Student: Our target is a DnaB-like helicase N-terminal domain from Pseudomonas: MSLLDLVPPHSIEVEQGVIGGLLLDNSAWDLVADMLSAGDFFRRDHRMIYQAIEKLAARGSPIDVVTVFECLDEPDEAGGVG

The starting binder is an antibody Fv, each chain numbered sequentially: VH: QVQLVQSGAEVKKPGSSVKVSCKASGGTLRVNVVSWVRQAPGQGLEWMGWILVLVGLTNYAQKFQGRVIITADESSNTAYMELNSLKSEDTAVYYCAKNEDQRSTSPGSKYVIILEIWGQGTMVTVSS VL: DIVLTQTPLSLPVSLGDQASISCRSSQSLLDSNGDNNLHWYLQKPGQSPKLLIYKASERASGVPDRFSGSGSGTDFTLKISRVEAEDLGVYFCSQSLTPLYITFGAGTKLELK

Predicted complex (target, then binder):
């Protein structure tokens, strides 16, 4: 008997609330960064937004809706390998 | 620069619903919070709720919770407000409004909702 | 909920007068960054509201310097140093201390005597 697939429970509303909260008040990043990674998000667009927030935080850049949107438009770092 | 253009006036019966559109030109709604505000004839302004378009997060005034649905369609750059179970006291002009784009300058900044750009308003008449 | 009380509700003036409108909040609008989250809008007859003053004292783009805002915490004032015909209409104060909800004052109608 194989171990059943574990599907993490997700709520789209909870994901929206986490990301939206960070975009509205980025001082919450210090609390959230230790608790969540991009892989914890069920929707792909939420994962991409969270990854953009991680990049901005690592650079010491401001985190807001404009900077996140601009970060989402950046070229893929790995794209130059091809 | 950015303009918000709303759908036309509507006449509705009590108990029905209305859906008002708010289309942006000259910029994307994706980086904004879009608020909805109404004004009954001869009355003041009443905030109904907002949507943070990038993630679809909504927040509604308690008075409208359960009756209002705010949505956005990024592909058409349009926000929507739907009000259900209409009553005669819902007769009002309905506005959409947004901030200019806000860029934080330092860590710990909070987003401040300031209604800088307004649509032209949509008259909704609920006749009993 | 944060209640905003505007006084007066009607302000008759002659052109060239100084005008002063008060907005009082049921709780402080001063945030931890030192910003007062109180904003002023003008609605001219038949038009949408327009932003005049944000964060108590900052003029929006294109707003003449005859408009000034002042105050902190719970008590705020909008002043017009010399009223012009284009200034007539209804003035609303509004608060956005948190993004959770926005409230408006009842409005002050600035009108000719």
């Amino acid at each position: 008997m194989s171990l059943l697939d574990l599907v993490p429970p997700h709520s789209i509303e909870v994901e929206q609330g986490v990301i939206g909260g960070l975009l509205l008040d980025n001082s919450a990043w210090d609390l959230v960064a230790d608790m969540l990674s991009a892989g914890d998000f069920f929707r792909r667009d939420h994962r991409m937004i969270y990854q953009a927030i991680e990049k901005l935080a690592a650079r010491g850049s401001p985190i807001d809706v404009v900077t996140v949107f601009e970060c989402l438009d950046e070229p893929d770092e790995a794209g130059g390998v091809g | 620069q950015v303009q918000l253009v709303q759908s036309g006036a509507e006449v509705k019966k009590p108990g029905s619903s209305v859906k008002v559109s708010c289309k942006a030109s000259g910029g994307t709604l994706r980086v904004n919070v879009v608020s909805w505000v109404r004004q009954a004839p001869g009355q003041g302004l009443e905030w109904m709720g907002w949507i943070l378009v990038l993630v679809g997060l909504t927040n509604y005034a308690q008075k409208f919770q359960g009756r209002v649905i705010i949505t956005a369609d990024e592909s058409s750059n349009t926000a929507y407000m739907e009000l259900n179970s209409l009553k005669s006291e819902d007769t009002a002009v309905y506005y959409c409004a947004k901030n200019e784009d806000q860029r934080s300058t330092s860590p710990g900044s909070k987003y401040v909702i300031i209604l800088e750009i307004w649509g032209q308003g949509t008259m909704v008449t609920v006749s009993s | 909920d944060i209640v905003l009380t505007q006084t007066p509700l009607s302000l008759p003036v002659s052109l060239g007068d100084q005008a002063s409108i008060s907005c009082r909040s049921s709780q402080s609008l001063l945030d931890s960054n030192g910003d007062n989250n109180l904003h002023w809008y003008l609605q001219k007859p038949g038009q949408s509201p327009k932003l005049l003053i944000y964060k108590a004292s900052e003029r929006a783009s294109g707003v003449p310097d005859r408009f000034s805002g002042s105050g902190s915490g719970t008590d705020f004032t909008l002043k017009i140093s010399r009223v012009e015909a284009e200034d007539l209409g209804v003035y609303f104060c509004s608060q956005s201390l948190t993004p959770l909800y926005i409230t408006f004052g009842a409005g002050t109608k600035l009108e000719l005597k």

How does it sit?

Tutor: All structures and binding effects here are computed, not measured. Heavy CDR-H1 rests on target Val65, Val66 and Phe69, and CDR-H2 covers the helix from Gln16 to Leu24. CDR-H3 reaches target Leu24 to Asn26 and Asp64, while light Pro99 also touches Leu24.

Student: Heavy Leu57 lies against target Gly20, and heavy Gly108 hydrogen-bonds through its backbone to target Asn26. Are Leu57Asn and Gly108Phe a help, a hindrance, or neither?

Tutor: A predicted help, so this candidate becomes the parent sequence. Heavy Asn57 meets target Gln16, Phe108 meets target Asn26, Trp29 and Ile63, and its neighbours gain hydrogen bonds to Ile63. The ring plausibly fills space glycine left empty, though either substitution could contribute.

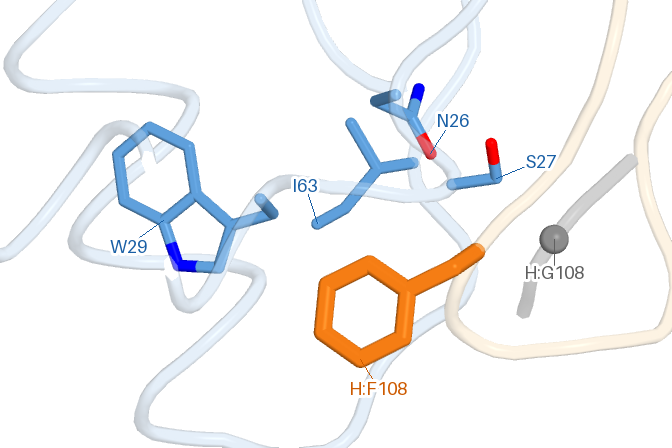
Heavy Gly108Phe beside target Asn26, Trp29 and Ile63, with the old residue gray, the new orange and the target blue. Here and below, any dashes link polar atoms that lie close in one sampled model; only those that persist from model to model count as bonds in the text.

Student: Heavy Ser106 grazes target Pro62 and Ile63; heavy Tyr111 touches target Leu24, backbone hydrogen-bonded to backbone. How do Ser106Pro and Tyr111Arg alter the interaction?

Tutor: It is predicted to diminish, so the parent stays. Heavy Pro106 rests on target Pro62, and Arg111 keeps both links to Leu24. Charge beside leucine, or a stiffened loop, may be the cost.

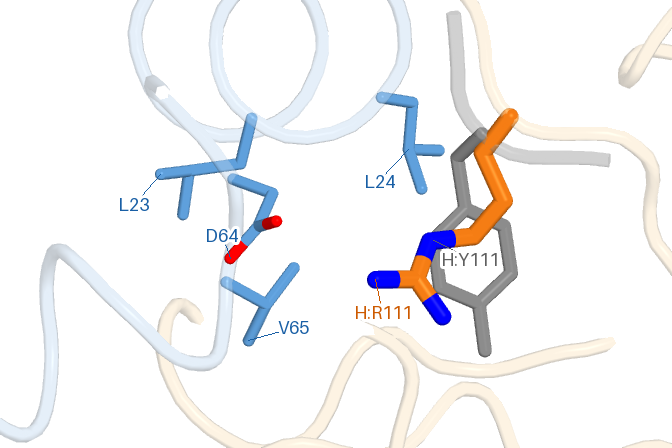
Heavy Tyr111Arg near target Leu23, Leu24, Asp64 and Val65.

Student: Heavy Arg30 leans on target Phe69. What happens to affinity with Arg30Phe plus heavy Tyr111Asp, by target Leu24?

Tutor: Predicted affinity falls sharply. Both keep their contacts, which leaves the drop unexplained, though I suspect the cost of shielding aspartate from water.

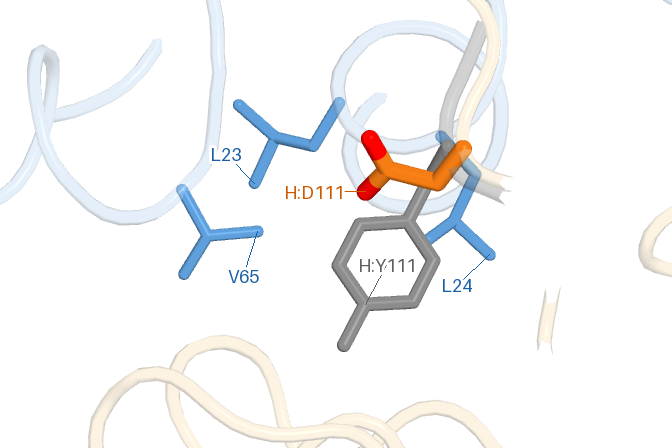
Heavy Tyr111Asp near target Leu23, Leu24 and Val65.

Student: Heavy Val31 touches target Val65, Val66 and Phe69; heavy Pro107 shares a backbone hydrogen bond with target Ile63. Are Val31Leu and Pro107Gly bad news?

Tutor: No, good news: predicted binding rises, and both are carried forward. Those contacts persist, and heavy Asn57 adds target Gly20. Leucine may fill the hydrophobic patch better, or glycine may relax the loop.

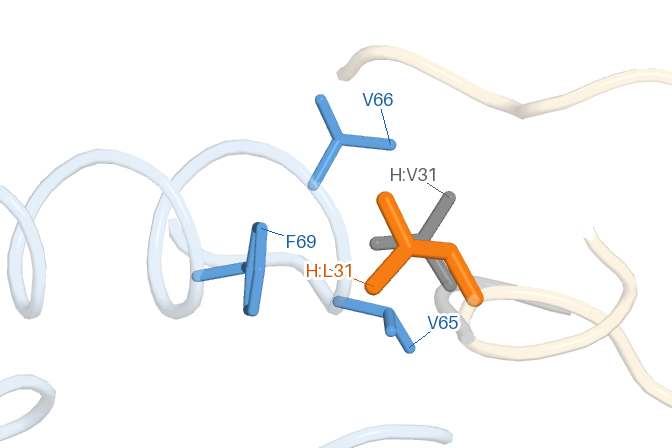
Heavy Val31Leu against target Val65, Val66 and Phe69.

Student: Heavy Leu31 now holds that patch, and heavy Leu52 touches target Leu23 and Leu24. Which way does affinity move with Leu31Ile and Leu52Phe?

Tutor: Steeply downward, in the prediction. Heavy Ile31 keeps its partners and Phe52 adds target Gly20 and Val65, but heavy Asn57 loses Gly20 and light Pro99 loses Leu24. The ring may wedge its neighbours away.

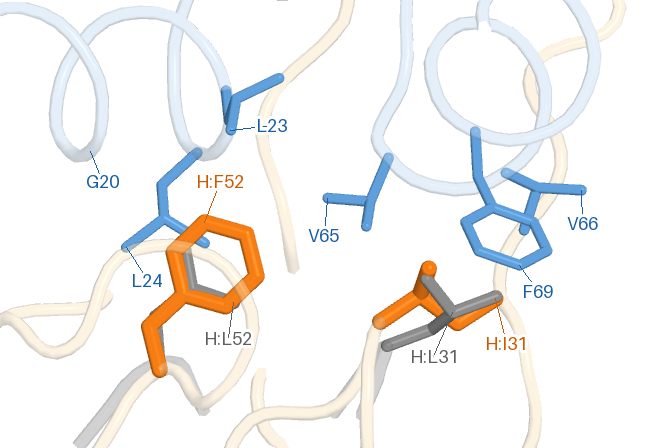
Heavy Leu52Phe and Leu31Ile with target Gly20, Leu23, Leu24, Val65, Val66 and Phe69.

Student: Heavy Ser104 hydrogen-bonds to target Asp64 through side chain and backbone; heavy Tyr111 and light Pro99 touch target Leu24. Are heavy Ser104Ala, heavy Tyr111Val and light Pro99Leu likely harmful?

Tutor: No, they are predicted to be beneficial, and all join the parent sequence. Heavy Ala104 keeps the backbone bond and adds target Pro62, while heavy Arg103 shifts its salt bridge from target Glu70 to Asp64. Heavy Val111 and light Leu99 both meet Leu24, plausibly a good aliphatic match, but the credit cannot be divided.

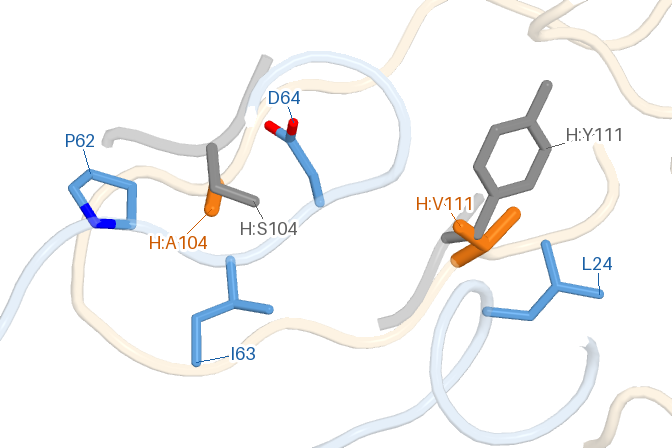
Heavy Ser104Ala and Tyr111Val with target Leu24, Pro62, Ile63 and Asp64.

Student: Heavy Val33 touches target Leu24, and heavy Leu52 covers target Gly20, Leu23 and Leu24. Your verdict on Val33Glu with Leu52Arg?

Tutor: A severe predicted hindrance, with no dependable binding arrangement emerging. Two charges probably cannot be buried against this nonpolar surface.

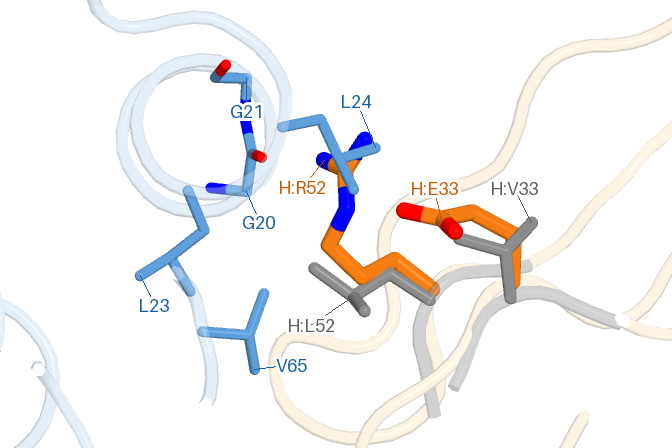
Heavy Leu52Arg and Val33Glu, overlaid on the earlier pose, near target Gly20, Leu23 and Leu24.

Student: Heavy Asn57 touches target Gln16 and Gly20; heavy Phe108 touches target Asn26, Ser27, Trp29 and Ile63. How do Asn57Arg and Phe108Ser alter the interaction?

Tutor: The modelled interaction is greatly diminished. Heavy Arg57 gains a hydrogen bond to target Gly17's backbone, but Ser108 makes no lasting contact, and heavy Val55 loses some packing. Vacating the Trp29 patch probably hurts.

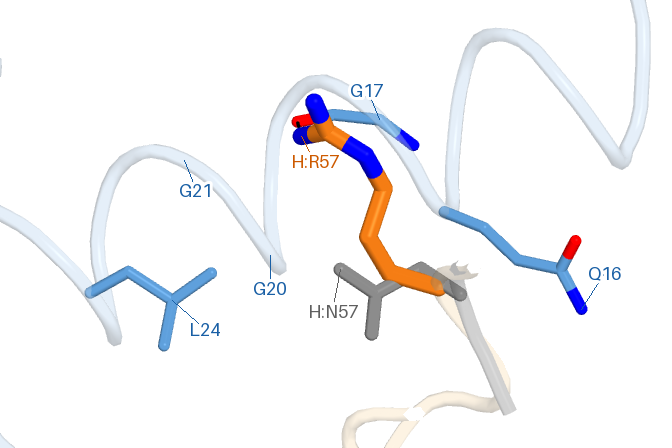
Heavy Asn57Arg near target Gln16, Gly17 and Gly20.

Student: Heavy Val55 sits on target Gln16, Ile19 and Gly20, and heavy Ala104 on target Pro62 and Asp64. What do Val55Asn and Ala104Ile do to affinity?

Tutor: Expected affinity falls a long way. Heavy Asn55 hydrogen-bonds to target Gln16 and Arg43 but gives up valine's packing. Ile104 loses Pro62, and the salt bridge to Asp64 breaks. The new polar bonds apparently cannot cover these losses.

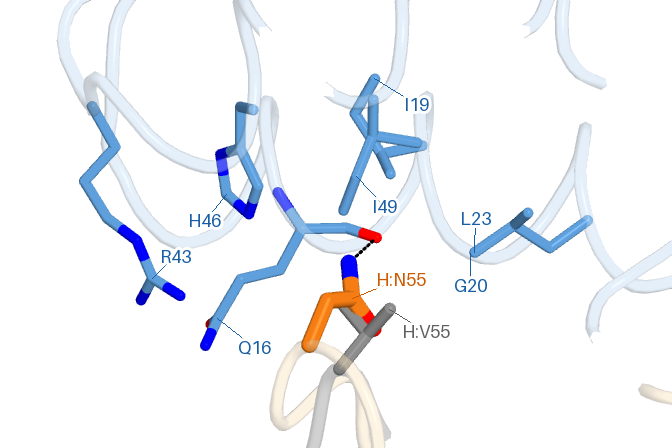
Heavy Val55Asn near target Gln16, Ile19, Gly20 and Arg43.

Student: Are heavy Leu31Tyr, on the target's Phe69 patch, and heavy Phe108Leu, on its Trp29 patch, bad news?

Tutor: No, neutral news: predicted binding is about the same, and the parent stays. Heavy Tyr31 keeps all of leucine's partners, while Leu108 retains target Ser27 and Trp29. Both sites may accept other large hydrophobic groups, unless a gain hides a loss.

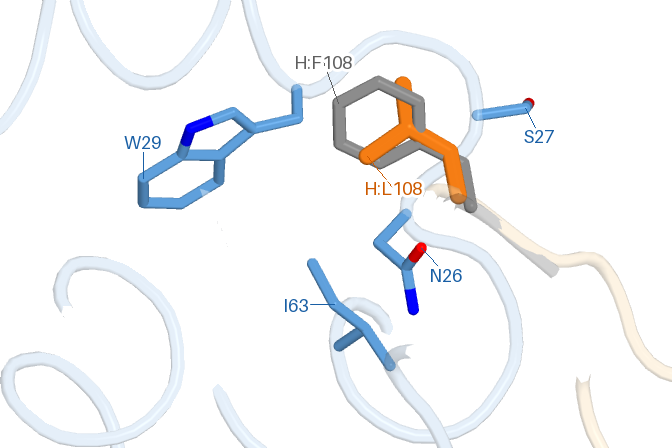
Heavy Phe108Leu near target Asn26, Ser27, Trp29 and Ile63.

Student: Starting again from heavy Phe108 on target Trp29 and light Leu99 on target Leu24, where does affinity move with Phe108Asp and Leu99Met?

Tutor: Far downward, as computed. Light Met99 adds target Asp25, but heavy Asp108 finds no stable partner, and heavy Arg103 and Ala104 lose their bonds to Asp64. Without a hydrophobic anchor, the loop may loosen.

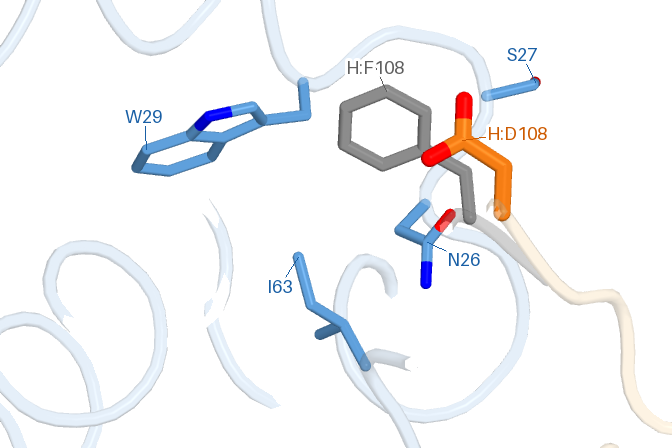
Heavy Phe108Asp near target Asn26, Ser27, Trp29 and Ile63.

Student: Heavy Lys110 lies against target Asp25, and heavy Asn57 against target Gln16 and Gly20. Are Asn57Asp and Lys110Gly likely harmful?

Tutor: Yes, likely very harmful; the prediction yields no reliable pose. Adding an acid and removing a base may both be unwelcome on this acidic target.

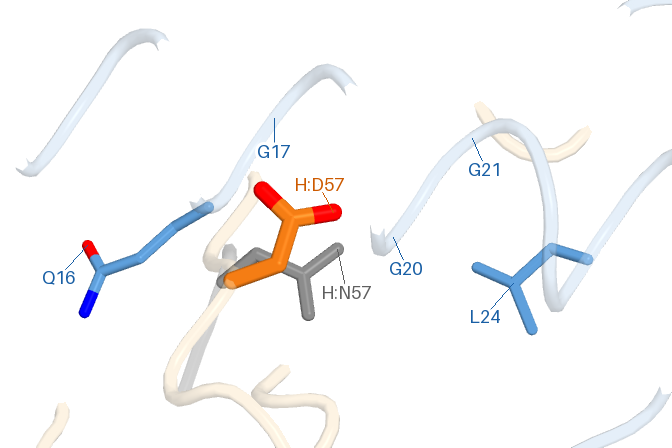
Heavy Asn57Asp near target Gln16, Gly17 and Gly20.

Student: Heavy Arg30, Val55 and Phe108 touch target Phe69, Ile19 and Trp29 respectively. Do Arg30Tyr, Val55Tyr and Phe108Asp help, hinder, or neither?

Tutor: They are predicted to hinder badly, leaving the binder's placement uncertain. Heavy Asp108 already featured in a large loss, so this says little about either tyrosine.

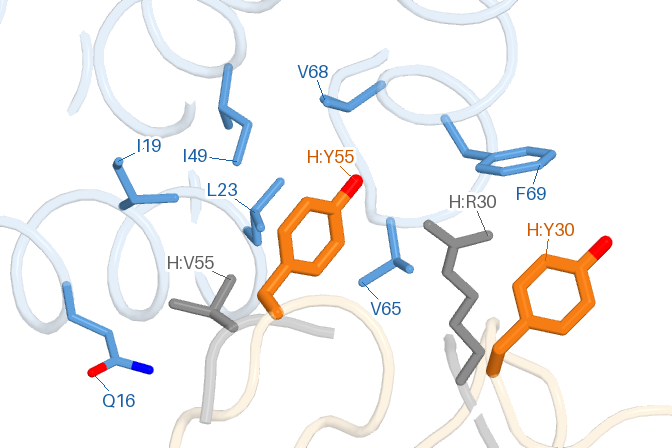
Heavy Val55Tyr and Arg30Tyr near target Gln16, Ile19, Val65 and Phe69.

Student: Heavy Asn57 touches target Gln16 and Gly20, heavy Ala104 target Pro62 and Asp64, and heavy Val111 target Leu24. How do Asn57Phe, Ala104Ser and Val111Tyr alter the interaction?

Tutor: The predicted interaction weakens. Heavy Phe57 trades Gln16 for target Gly17 and Leu24, and Tyr111 still holds Leu24, but Ser104 loses Pro62 and the Asp64 salt bridge goes. Two substitutions undo part of an earlier gain, so phenylalanine need not be responsible.

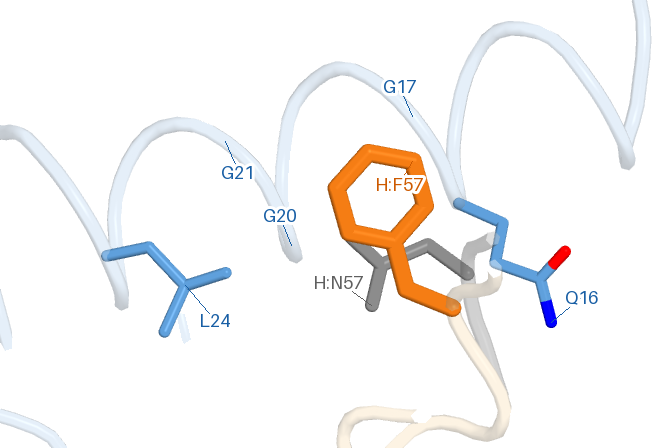
Heavy Asn57Phe near target Gln16, Gly17, Gly20 and Leu24.

Student: With heavy Leu52 on target Gly20, Leu23 and Leu24, and heavy Ala104 on target Pro62 and Asp64, what happens to affinity with Leu52Ile and Ala104Arg?

Tutor: Predicted affinity drops heavily. Heavy Ile52 loses Leu23. Arg104 touches Asp64 without a salt bridge, and heavy Arg103 loses its own. Isoleucine's branching may fit poorly, or arginine may crowd the loop.

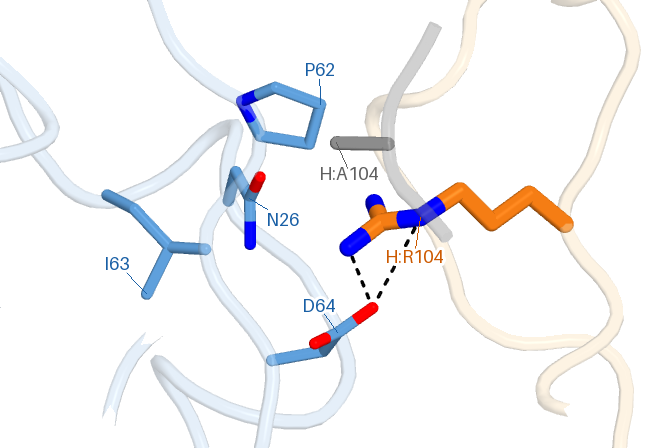
Heavy Ala104Arg near target Pro62, Ile63 and Asp64, with the old binder overlaid on the new pose.

Student: Which design comes out best?

Tutor: The sixth candidate, predicted to bind far better than the start, with a confidently modelled interface. It carries heavy Val31Leu, Leu57Asn, Ser104Ala, Pro107Gly, Gly108Phe and Tyr111Val, plus light Pro99Leu: VH: QVQLVQSGAEVKKPGSSVKVSCKASGGTLRLNVVSWVRQAPGQGLEWMGWILVLVGNTNYAQKFQGRVIITADESSNTAYMELNSLKSEDTAVYYCAKNEDQRATSGFSKVVIILEIWGQGTMVTVSS VL: DIVLTQTPLSLPVSLGDQASISCRSSQSLLDSNGDNNLHWYLQKPGQSPKLLIYKASERASGVPDRFSGSGSGTDFTLKISRVEAEDLGVYFCSQSLTLLYITFGAGTKLELK

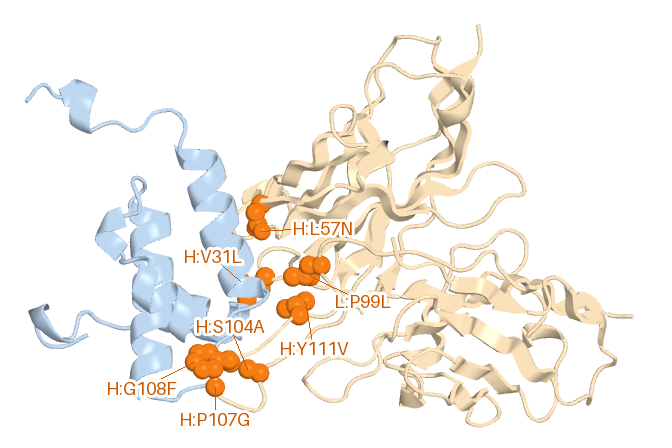
The final complex, target pale blue and binder pale orange, with changed side chains as orange spheres.

Student: So what does this target want?

Tutor: Substitutions came in groups, so single-position preferences are inferences. The predictions favor nonpolar cover around target Leu24, from heavy Val33, Trp50, Leu52 and Val111 and light Leu99. They favor large hydrophobic side chains at heavy 31, facing target Val65, Val66 and Phe69, and heavy 108, facing target Trp29. Heavy Val55 and neutral Asn57 suit the target's Gln16 helix, while small heavy Ala104 appears to let Arg103 pair with target Asp64. Keep the CDR-H3 backbone bonds to target Leu24, Asn26 and Ile63.

They disfavor charge at heavy 33, 52, 57 and 111, small polar residues at heavy 108, bulk at heavy 104, and replacing heavy Leu52 or Val55.